A tyrosine on a short helix, flanked in sequence by methionine, leucine, valine and arginine, was the most distinctive residue of the site studied here. The target was a DUF3080 domain-containing protein, possibly represented by a single domain, and the binder was an 85-residue minibinder. All structures were predicted, and all outcomes were computed from them rather than measured.

Target sequence: MDESTSPTARPALWQKWVATAVATLLLAGCGGSGEDSSDALLIDYQQALAARLGMEAPEPRPPANIGAFPERRERLVEIPETRDGMLNVYALRECHITTLVAERNSALGRVAPASQRWLYELELWKRLDACLASDVPERLAEADRERLERLAAIKTEQLPRVSWNSLFDSDEWVRSFSRASSPLAHESLAPPPAQRDALAFLHDLTRHQFRPDRRPDADRLEGHLQALQARPYTAELLRTLMLAEQRLEEASDLLQVALDRHDGCARTAGAGDSPTAADMATWLTRLEDAATRWLQDIDTLLEAQISGPQAVGDYRRRWLSLEAPEAPLPAFQAARERHDTLRERLDRRCR

Starting binder sequence: MDQYGLTATPGQLEKIRGWSAAEYREFAEFLIEFLTALLKKMDPEDPEDRATIRALLEIAEAVRKSPENAALRNDLVSFLEEISR

This is the structural model for those sequences.
Amino acid sequence: MDESTSPTARPALWQKWVATAVATLLLAGCGGSGEDSSDALLIDYQQALAARLGMEAPEPRPPANIGAFPERRERLVEIPETRDGMLNVYALRECHITTLVAERNSALGRVAPASQRWLYELELWKRLDACLASDVPERLAEADRERLERLAAIKTEQLPRVSWNSLFDSDEWVRSFSRASSPLAHESLAPPPAQRDALAFLHDLTRHQFRPDRRPDADRLEGHLQALQARPYTAELLRTLMLAEQRLEEASDLLQVALDRHDGCARTAGAGDSPTAADMATWLTRLEDAATRWLQDIDTLLEAQISGPQAVGDYRRRWLSLEAPEAPLPAFQAARERHDTLRERLDRRCR
Amino acid sequence: MDQYGLTATPGQLEKIRGWSAAEYREFAEFLIEFLTALLKKMDPEDPEDRATIRALLEIAEAVRKSPENAALRNDLVSFLEEISR
Repeated sequence: MDESTSPTARPALWQKWVATAVATLLLAGCGGSGEDSSDALLIDYQQALAARLGMEAPEPRPPANIGAFPERRERLVEIPETRDGMLNVYALRECHITTLVAERNSALGRVAPASQRWLYELELWKRLDACLASDVPERLAEADRERLERLAAIKTEQLPRVSWNSLFDSDEWVRSFSRASSPLAHESLAPPPAQRDALAFLHDLTRHQFRPDRRPDADRLEGHLQALQARPYTAELLRTLMLAEQRLEEASDLLQVALDRHDGCARTAGAGDSPTAADMATWLTRLEDAATRWLQDIDTLLEAQISGPQAVGDYRRRWLSLEAPEAPLPAFQAARERHDTLRERLDRRCR
Repeated sequence: MDQYGLTATPGQLEKIRGWSAAEYREFAEFLIEFLTALLKKMDPEDPEDRATIRALLEIAEAVRKSPENAALRNDLVSFLEEISR
């Protein structure tokens, strides 16, 4: 026995093979260039501020890391399987579920990606709903009609949980939160339009999951998932917010020292009126706007979903909240407000 | 339907034995549709299950063509009985 090699690795790679359409969005290593990083811009600001105050520039400290996205067992909800025999499927043949059920129950259907399971459950529910609204139940034996009604009730109750699991078991969605990421490039703060479109599509799919007249396009769903996979934009944005918070707090500490000194003032008039300060204010506004928009889009999507497991709720509150003080966006906003207040106080004293 | 079973209970088999030729033809048409879809998605590395499904599909085709033939109907019921043990 020379090698206990598994003859095959067993990842389900269906969605990974469809990644080629994302080549226009995948600029591996280019989007995270350290030279054009937000950190370089923020450090230049700190150095210019320190020079105008006649002080030594702060030693930049690394920000805290973003938290790990919940593990699979922590982010999915339980959905009991529905089980039945072929003859019970036959009894419901006028509901037009035969091919759909056969494909789902094949070996390949049972290992299908989360996105394909989502489309199956949406379609099954729609066919059961349409069947209940037709004259088919009047033609069924009583036991078969009762079985149809019970199955439809079960699938109706399960569908919001299917939608949750289909999203949170999607590698493309999970990758958006990857800790294998860097802050945004300073000139590329806005969310990619294709990724905004992907969130809107997922929200629309979820919000209309009980609309029997809607039939989601499989190719469109796969295309939107590929767009999300192109970059871990959520993680990049959160890292940029935390970095900007850290650098603003370091710069505010300089201002606090300057305010505490007896002469307190820079030796030059216009300490707060510089092109570097105006450029930073503009950049901070663009960061705040991009972050607010993207986190609102996520919140809109997740508000259409069930509440989900506690671990995801905790992650949302800690990292994705627009309001919780410890979350990156509100913490950045607080650091920005403190910095602006200290600059105004110093400017008033040094007039 | 997250899981199928090709099995039939003794009560179901008894009910099927009592079906008319028209009922057998309709069931055969369902089997052809179901098993054809199933075969397209089966793991090619599972030849025993594929052989069982192909055998049932051949019986279903024969019954659909000649649903009045009692021997073919008996073949179908016997096959379902055999795989249900």

The tyrosine was target Tyr90. The binder's second helix ran past it and along the target helix carrying Thr98 and Ala102, while its N-terminal loop lay beside target Arg83. Each variant was made from, and compared with, the best design so far, termed the baseline. All mutations were in the binder.

## Variant 1: Phe34 and Ala37

Phe34 to Met with Ala37 to Gly was a predicted loss for binding. In the second helix, Phe34 had rested against target Thr98 and Ala102, whereas methionine reached only Ala102. Glycine gave up the alanine's contact with target Thr99. Reduced nonpolar coverage and glycine's low helix propensity were both plausible causes.

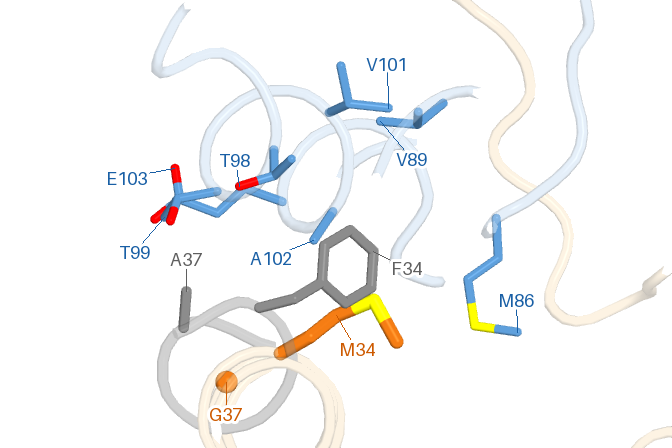
Phe34 to Met and Ala37 to Gly near target Thr98, Thr99 and Ala102, with old side chains in gray, new ones in orange and target residues in blue. In every panel, a dashed line is a polar contact in that particular model; a bond that most other predictions lack is treated as absent in the text.

## Variant 2: Phe30

Introduced into the baseline, Phe30 to Met greatly weakened predicted binding. The ring, also in the second helix, had contacted target Met86, Val89, Tyr90 and Thr98, and the variant could not be placed reliably. Since methionine is also hydrophobic, this patch probably required the breadth and rigidity of a ring.

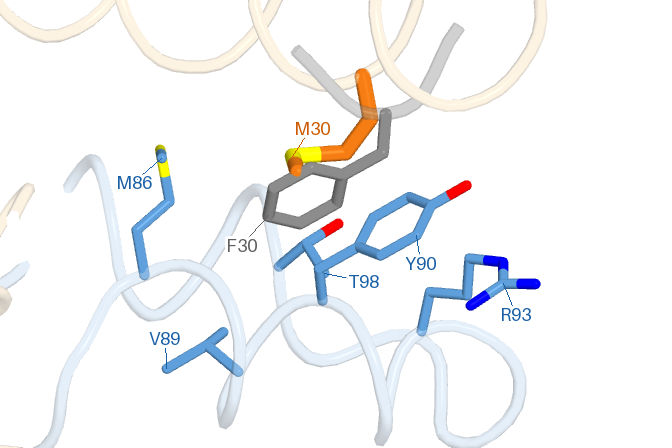
Phe30 to Met beside target Met86, Val89, Tyr90 and Thr98.

## Variant 3: Phe30 and Glu33

Phe30 to Glu with Glu33 to Asp appeared to hurt modelled binding severely. No dependable complex emerged. One mutation put a charge where the ring had met a largely nonpolar patch. The other shortened a side chain that had touched target Thr98 and hydrogen-bonded to Thr99. Either could have contributed.

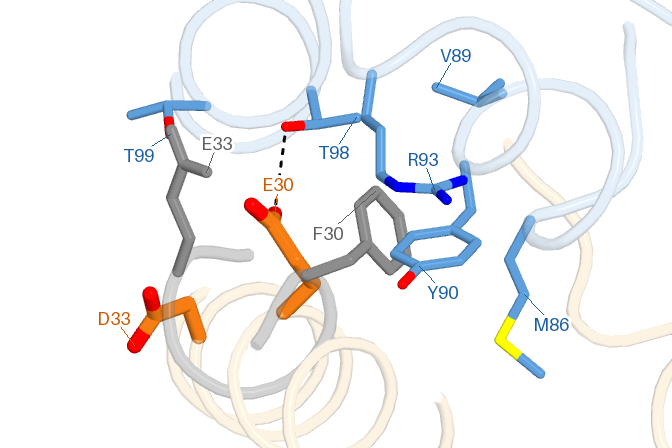
Phe30 to Glu and Glu33 to Asp near target Tyr90, Thr98 and Thr99.

## Variant 4: Tyr4 and Phe27

Tyr4 to Asp with Phe27 to Leu counted as a setback for predicted binding. In the N-terminal loop, Asp4 formed a salt bridge with target Arg83 but lost the tyrosine's packing and backbone hydrogen bond with target Asn105. In the second helix, Leu27 retained contact with target Tyr90 but no longer reached Leu87. The new ion pair apparently did not offset these losses.

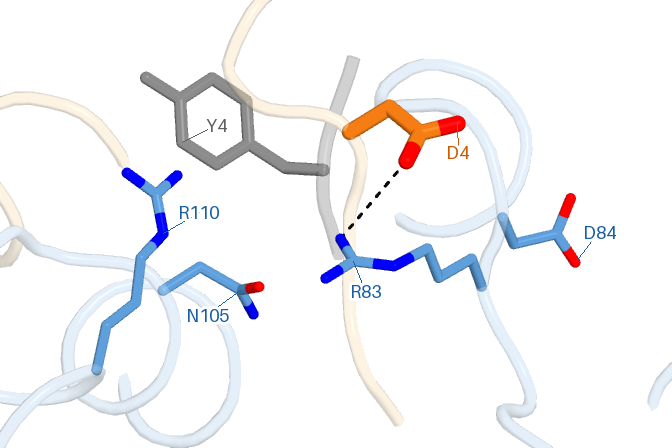
Tyr4 to Asp near target Arg83 and Asn105.

## Variant 5: Gln12

Placed in the baseline, Gln12 to Glu tightened predicted binding. Both side chains lay against target Leu87 from the first helix, and the added charge formed no salt bridge with the target. Elsewhere, binder Trp19, Phe27 and Phe34 gained contacts with target Leu87, Met86 and Val101, respectively, while binder Gly5, Phe30 and Leu31 lost theirs with Met86. These exchanges did not clearly explain the gain. Glu12 was carried forward.

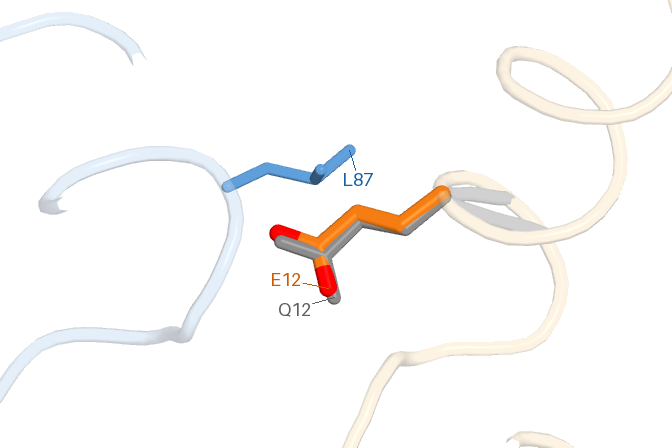
Gln12 to Glu beside target Leu87, with the old binder superimposed on the new pose.

## Variant 6: Glu33

Glu33 to Tyr seemed highly damaging to computed binding. Tyrosine touched target Thr98 and Thr99 just as glutamate had, so the contacts did not account for the drop. A bulky ring may have been a poor fit against these small polar residues.

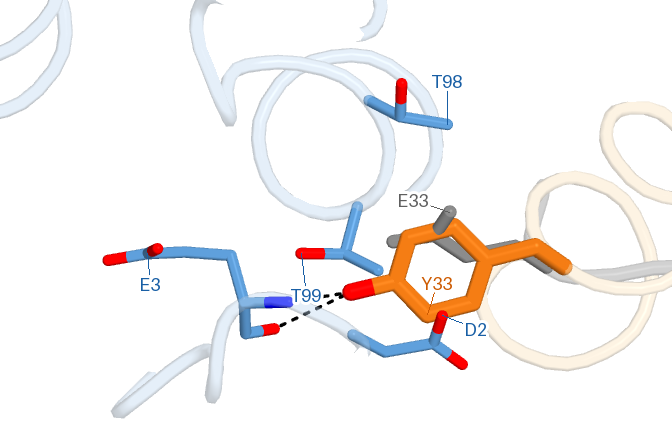
Glu33 to Tyr with target Asp2, Glu3, Thr98 and Thr99.

## Variant 7: Ala37

Ala37 to Lys ranked as a major loss for predicted binding. Alanine had sat against target Thr99, and with lysine the binder's position became uncertain. The helices probably approached too closely here to admit a long, charged side chain.

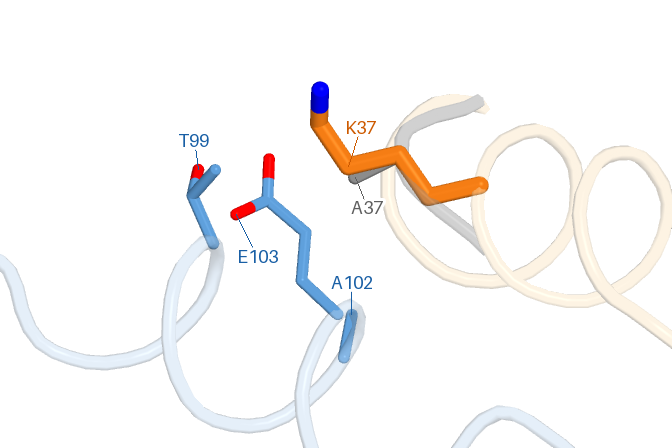
Ala37 to Lys near target Thr99, Ala102 and Glu103.

## Variant 8: Ala37 and Phe79

Built into the baseline, Ala37 to Asp with Phe79 to Ile sharply loosened predicted binding. The model gave no trustworthy pose. Aspartate replaced the methyl group facing target Thr99 with a charge, and may have been repelled by target Glu103. Phe79, in the fourth helix, had made no consistent target contact, but its replacement could have disturbed the binder's fold.

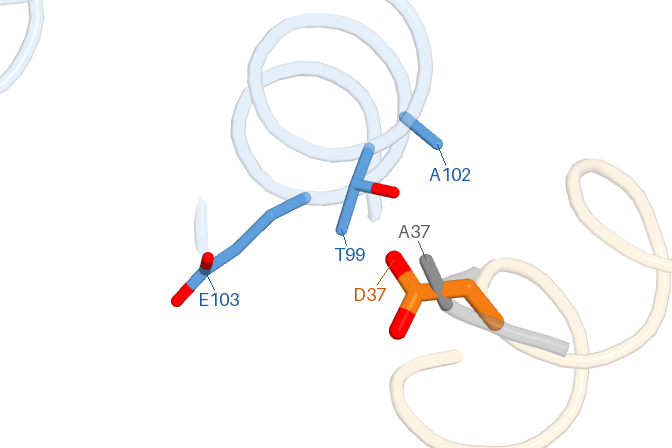
Ala37 to Asp near target Thr99, Ala102 and Glu103.

## Variant 9: Phe30 and Phe34

Phe30 to Gly with Phe34 to Ile appeared to impair modelled binding heavily. Phe30 had covered target Val89, Tyr90 and Thr98, and Phe34 had covered Thr98, Val101 and Ala102. Without the rings, no reliable arrangement was found. Both replacements offered less surface to bury, and glycine may also have destabilized the helix.

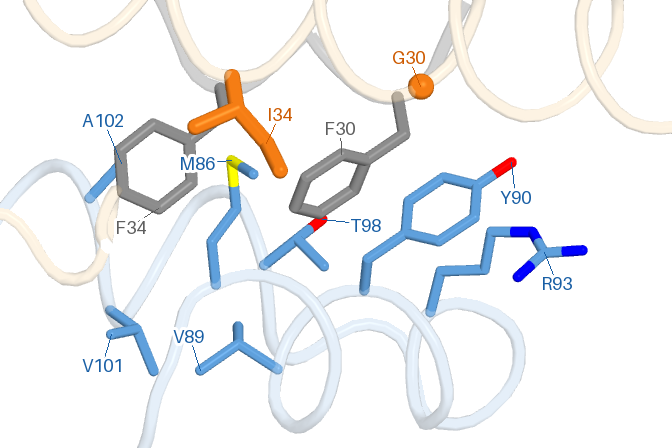
Phe30 to Gly and Phe34 to Ile facing target Val89, Tyr90, Thr98, Val101 and Ala102.

## Variant 10: Phe30 and Phe34

Phe30 to Trp with Phe34 to Tyr was a predicted gain for binding. Trp30 kept the phenylalanine's contacts, extended to target Met86 and Arg93, and hydrogen-bonded to Thr98. Tyr34 remained against target Thr98, Val101 and Ala102 and added a hydrogen bond to Asn105. The pose shifted, bringing binder Gln3 against target Arg110.

Aromatic rings bearing polar groups plausibly suited a surface that mixed nonpolar side chains with hydrogen-bonding partners. Neither mutation was tested alone, and both entered the baseline.

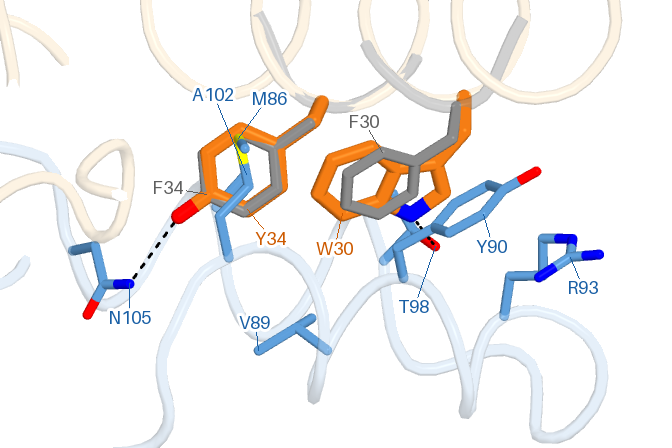
Phe30 to Trp and Phe34 to Tyr with target Met86, Tyr90, Arg93, Thr98 and Asn105.

## Variant 11: Leu80

Added to the baseline, Leu80 to Phe left predicted binding essentially intact. Either residue touched target Met86 from the fourth helix, suggesting that the larger hydrophobic group added little. Leu80 was retained.

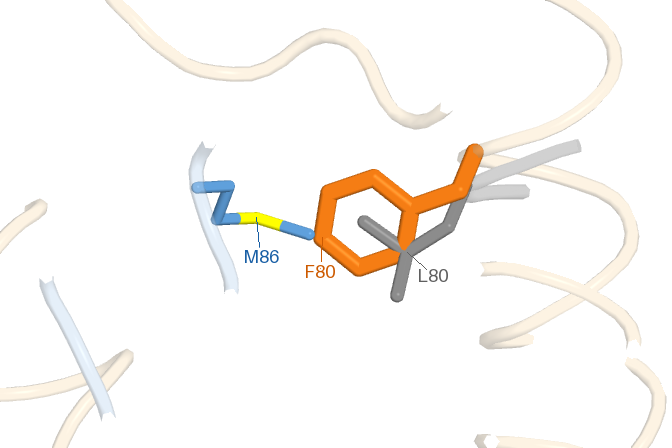
Leu80 to Phe beside target Met86.

## Variant 12: Glu23 and Leu31

Glu23 to Tyr with Leu31 to Gln seemed to hurt computed binding. Both positions lay in the second helix. Tyr23 lost the glutamate's marginal contact with target Tyr90, while Gln31, like leucine, only grazed target Met86. Binder Glu26 also lost its packing against target Arg93, although other contacts appeared. The cause was unclear, but a polar residue at position 31 may have disturbed the binder's own packing.

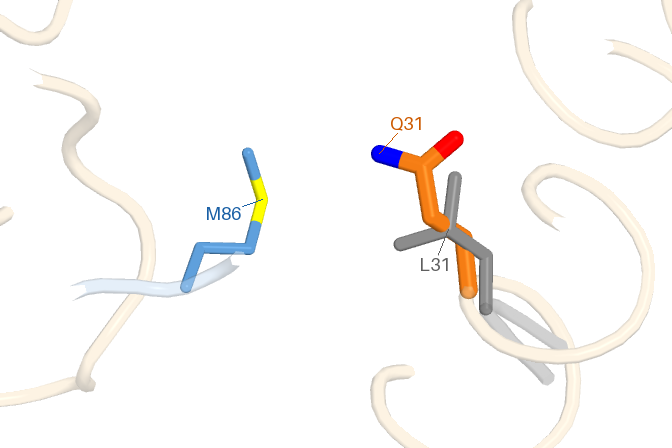
Leu31 to Gln beside target Met86.

## Variant 13: Asp43

Asp43 to Leu was judged neutral for predicted binding. In the loop after the second helix, leucine settled against target Ala107 and Leu108, which aspartate had merely brushed. Extra hydrophobic contact at this edge apparently mattered little, and the mutation was not adopted.

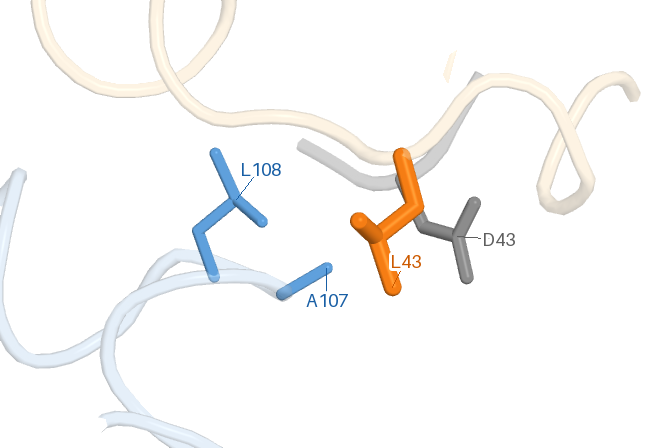
Asp43 to Leu near target Ala107 and Leu108.

## Variant 14: Tyr34 and Leu38

Engineered into the baseline, Tyr34 to Ser with Leu38 to Phe greatly reduced predicted affinity. Serine kept only a faint contact with target Thr98, losing Val101, Ala102 and the hydrogen bond to Asn105. One helical turn along, Phe38 met target Ala102 and Ser106 as leucine had. The pose shifted, and binder Glu33 left target Thr98 and Thr99. Loss of the tyrosine ring was the likelier cause, though crowding by Phe38 was not excluded.

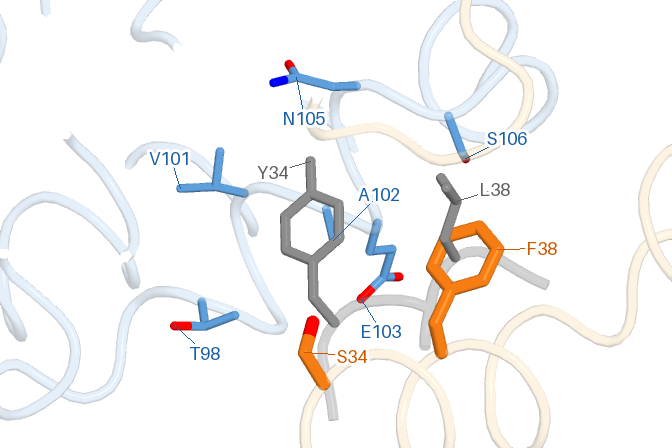
Tyr34 to Ser and Leu38 to Phe near target Thr98, Val101, Ala102, Asn105 and Ser106.

## Variant 15: Met42

Met42 to Ile seemed not to matter for modelled binding. Both loop residues only skimmed target Ser106 and Leu108, consistent with a peripheral role. Met42 stayed.

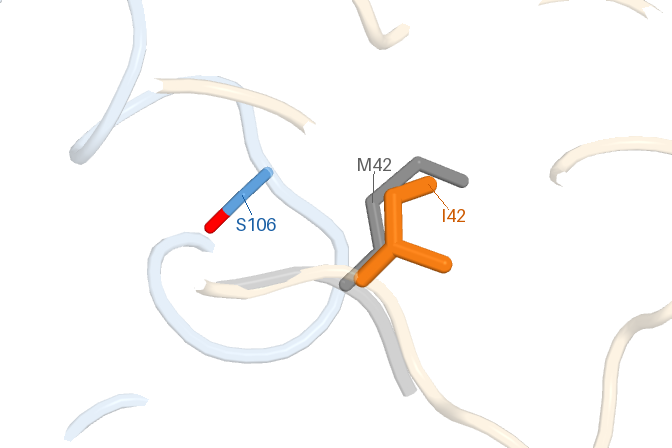
Met42 to Ile near target Ser106.

## Variant 16: Gln3

Gln3 to Lys was likewise neutral for predicted binding. Lysine lost the glutamine's packing against target Arg110 but preserved the backbone hydrogen bond to it, which probably depended little on the side chain. The baseline was unchanged.

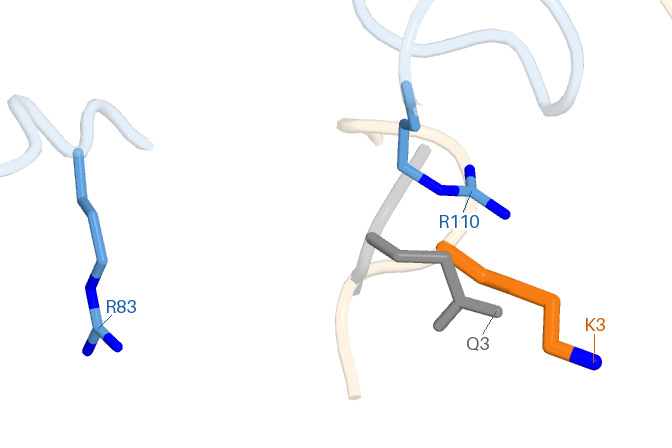
Gln3 to Lys near target Arg83 and Arg110.

## Final design and target preferences

The best design was variant 10, carrying Gln12 to Glu, Phe30 to Trp and Phe34 to Tyr. Its predicted binding was far better than that of the starting design, and its interface was modelled with confidence.

Final binder sequence: MDQYGLTATPGELEKIRGWSAAEYREFAEWLIEYLTALLKKMDPEDPEDRATIRALLEIAEAVRKSPENAALRNDLVSFLEEISR

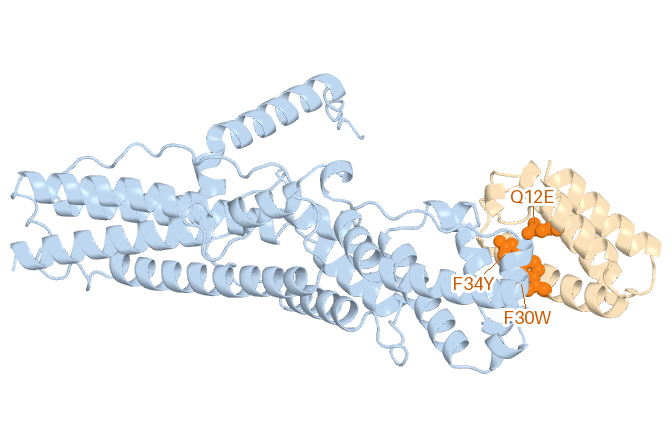
The final complex, with the target in pale blue, the binder in pale orange and side chains differing from the start as orange spheres.

The predictions favored an interface centered on two large aromatic residues in the binder's second helix. Trp30 spanned target Met86, Val89, Tyr90 and Arg93 and hydrogen-bonded to Thr98, while Tyr34 covered target Val101 and Ala102 and hydrogen-bonded to Asn105. Beside them, the models preferred glutamate at position 33 and a small alanine at 37, both facing target Thr99. Glu12 was favored near target Leu87 for unresolved reasons. Supporting contacts came from binder Phe27 against target Leu87 and Tyr90, and from binder Glu26 in a salt bridge with target Arg93.

The predictions argued against nonaromatic residues at binder positions 30 and 34, tyrosine at 33, and long or charged side chains at 37, although some of this evidence came from paired mutations. The substitutions tried at positions 3, 42, 43 and 80 made little computed difference.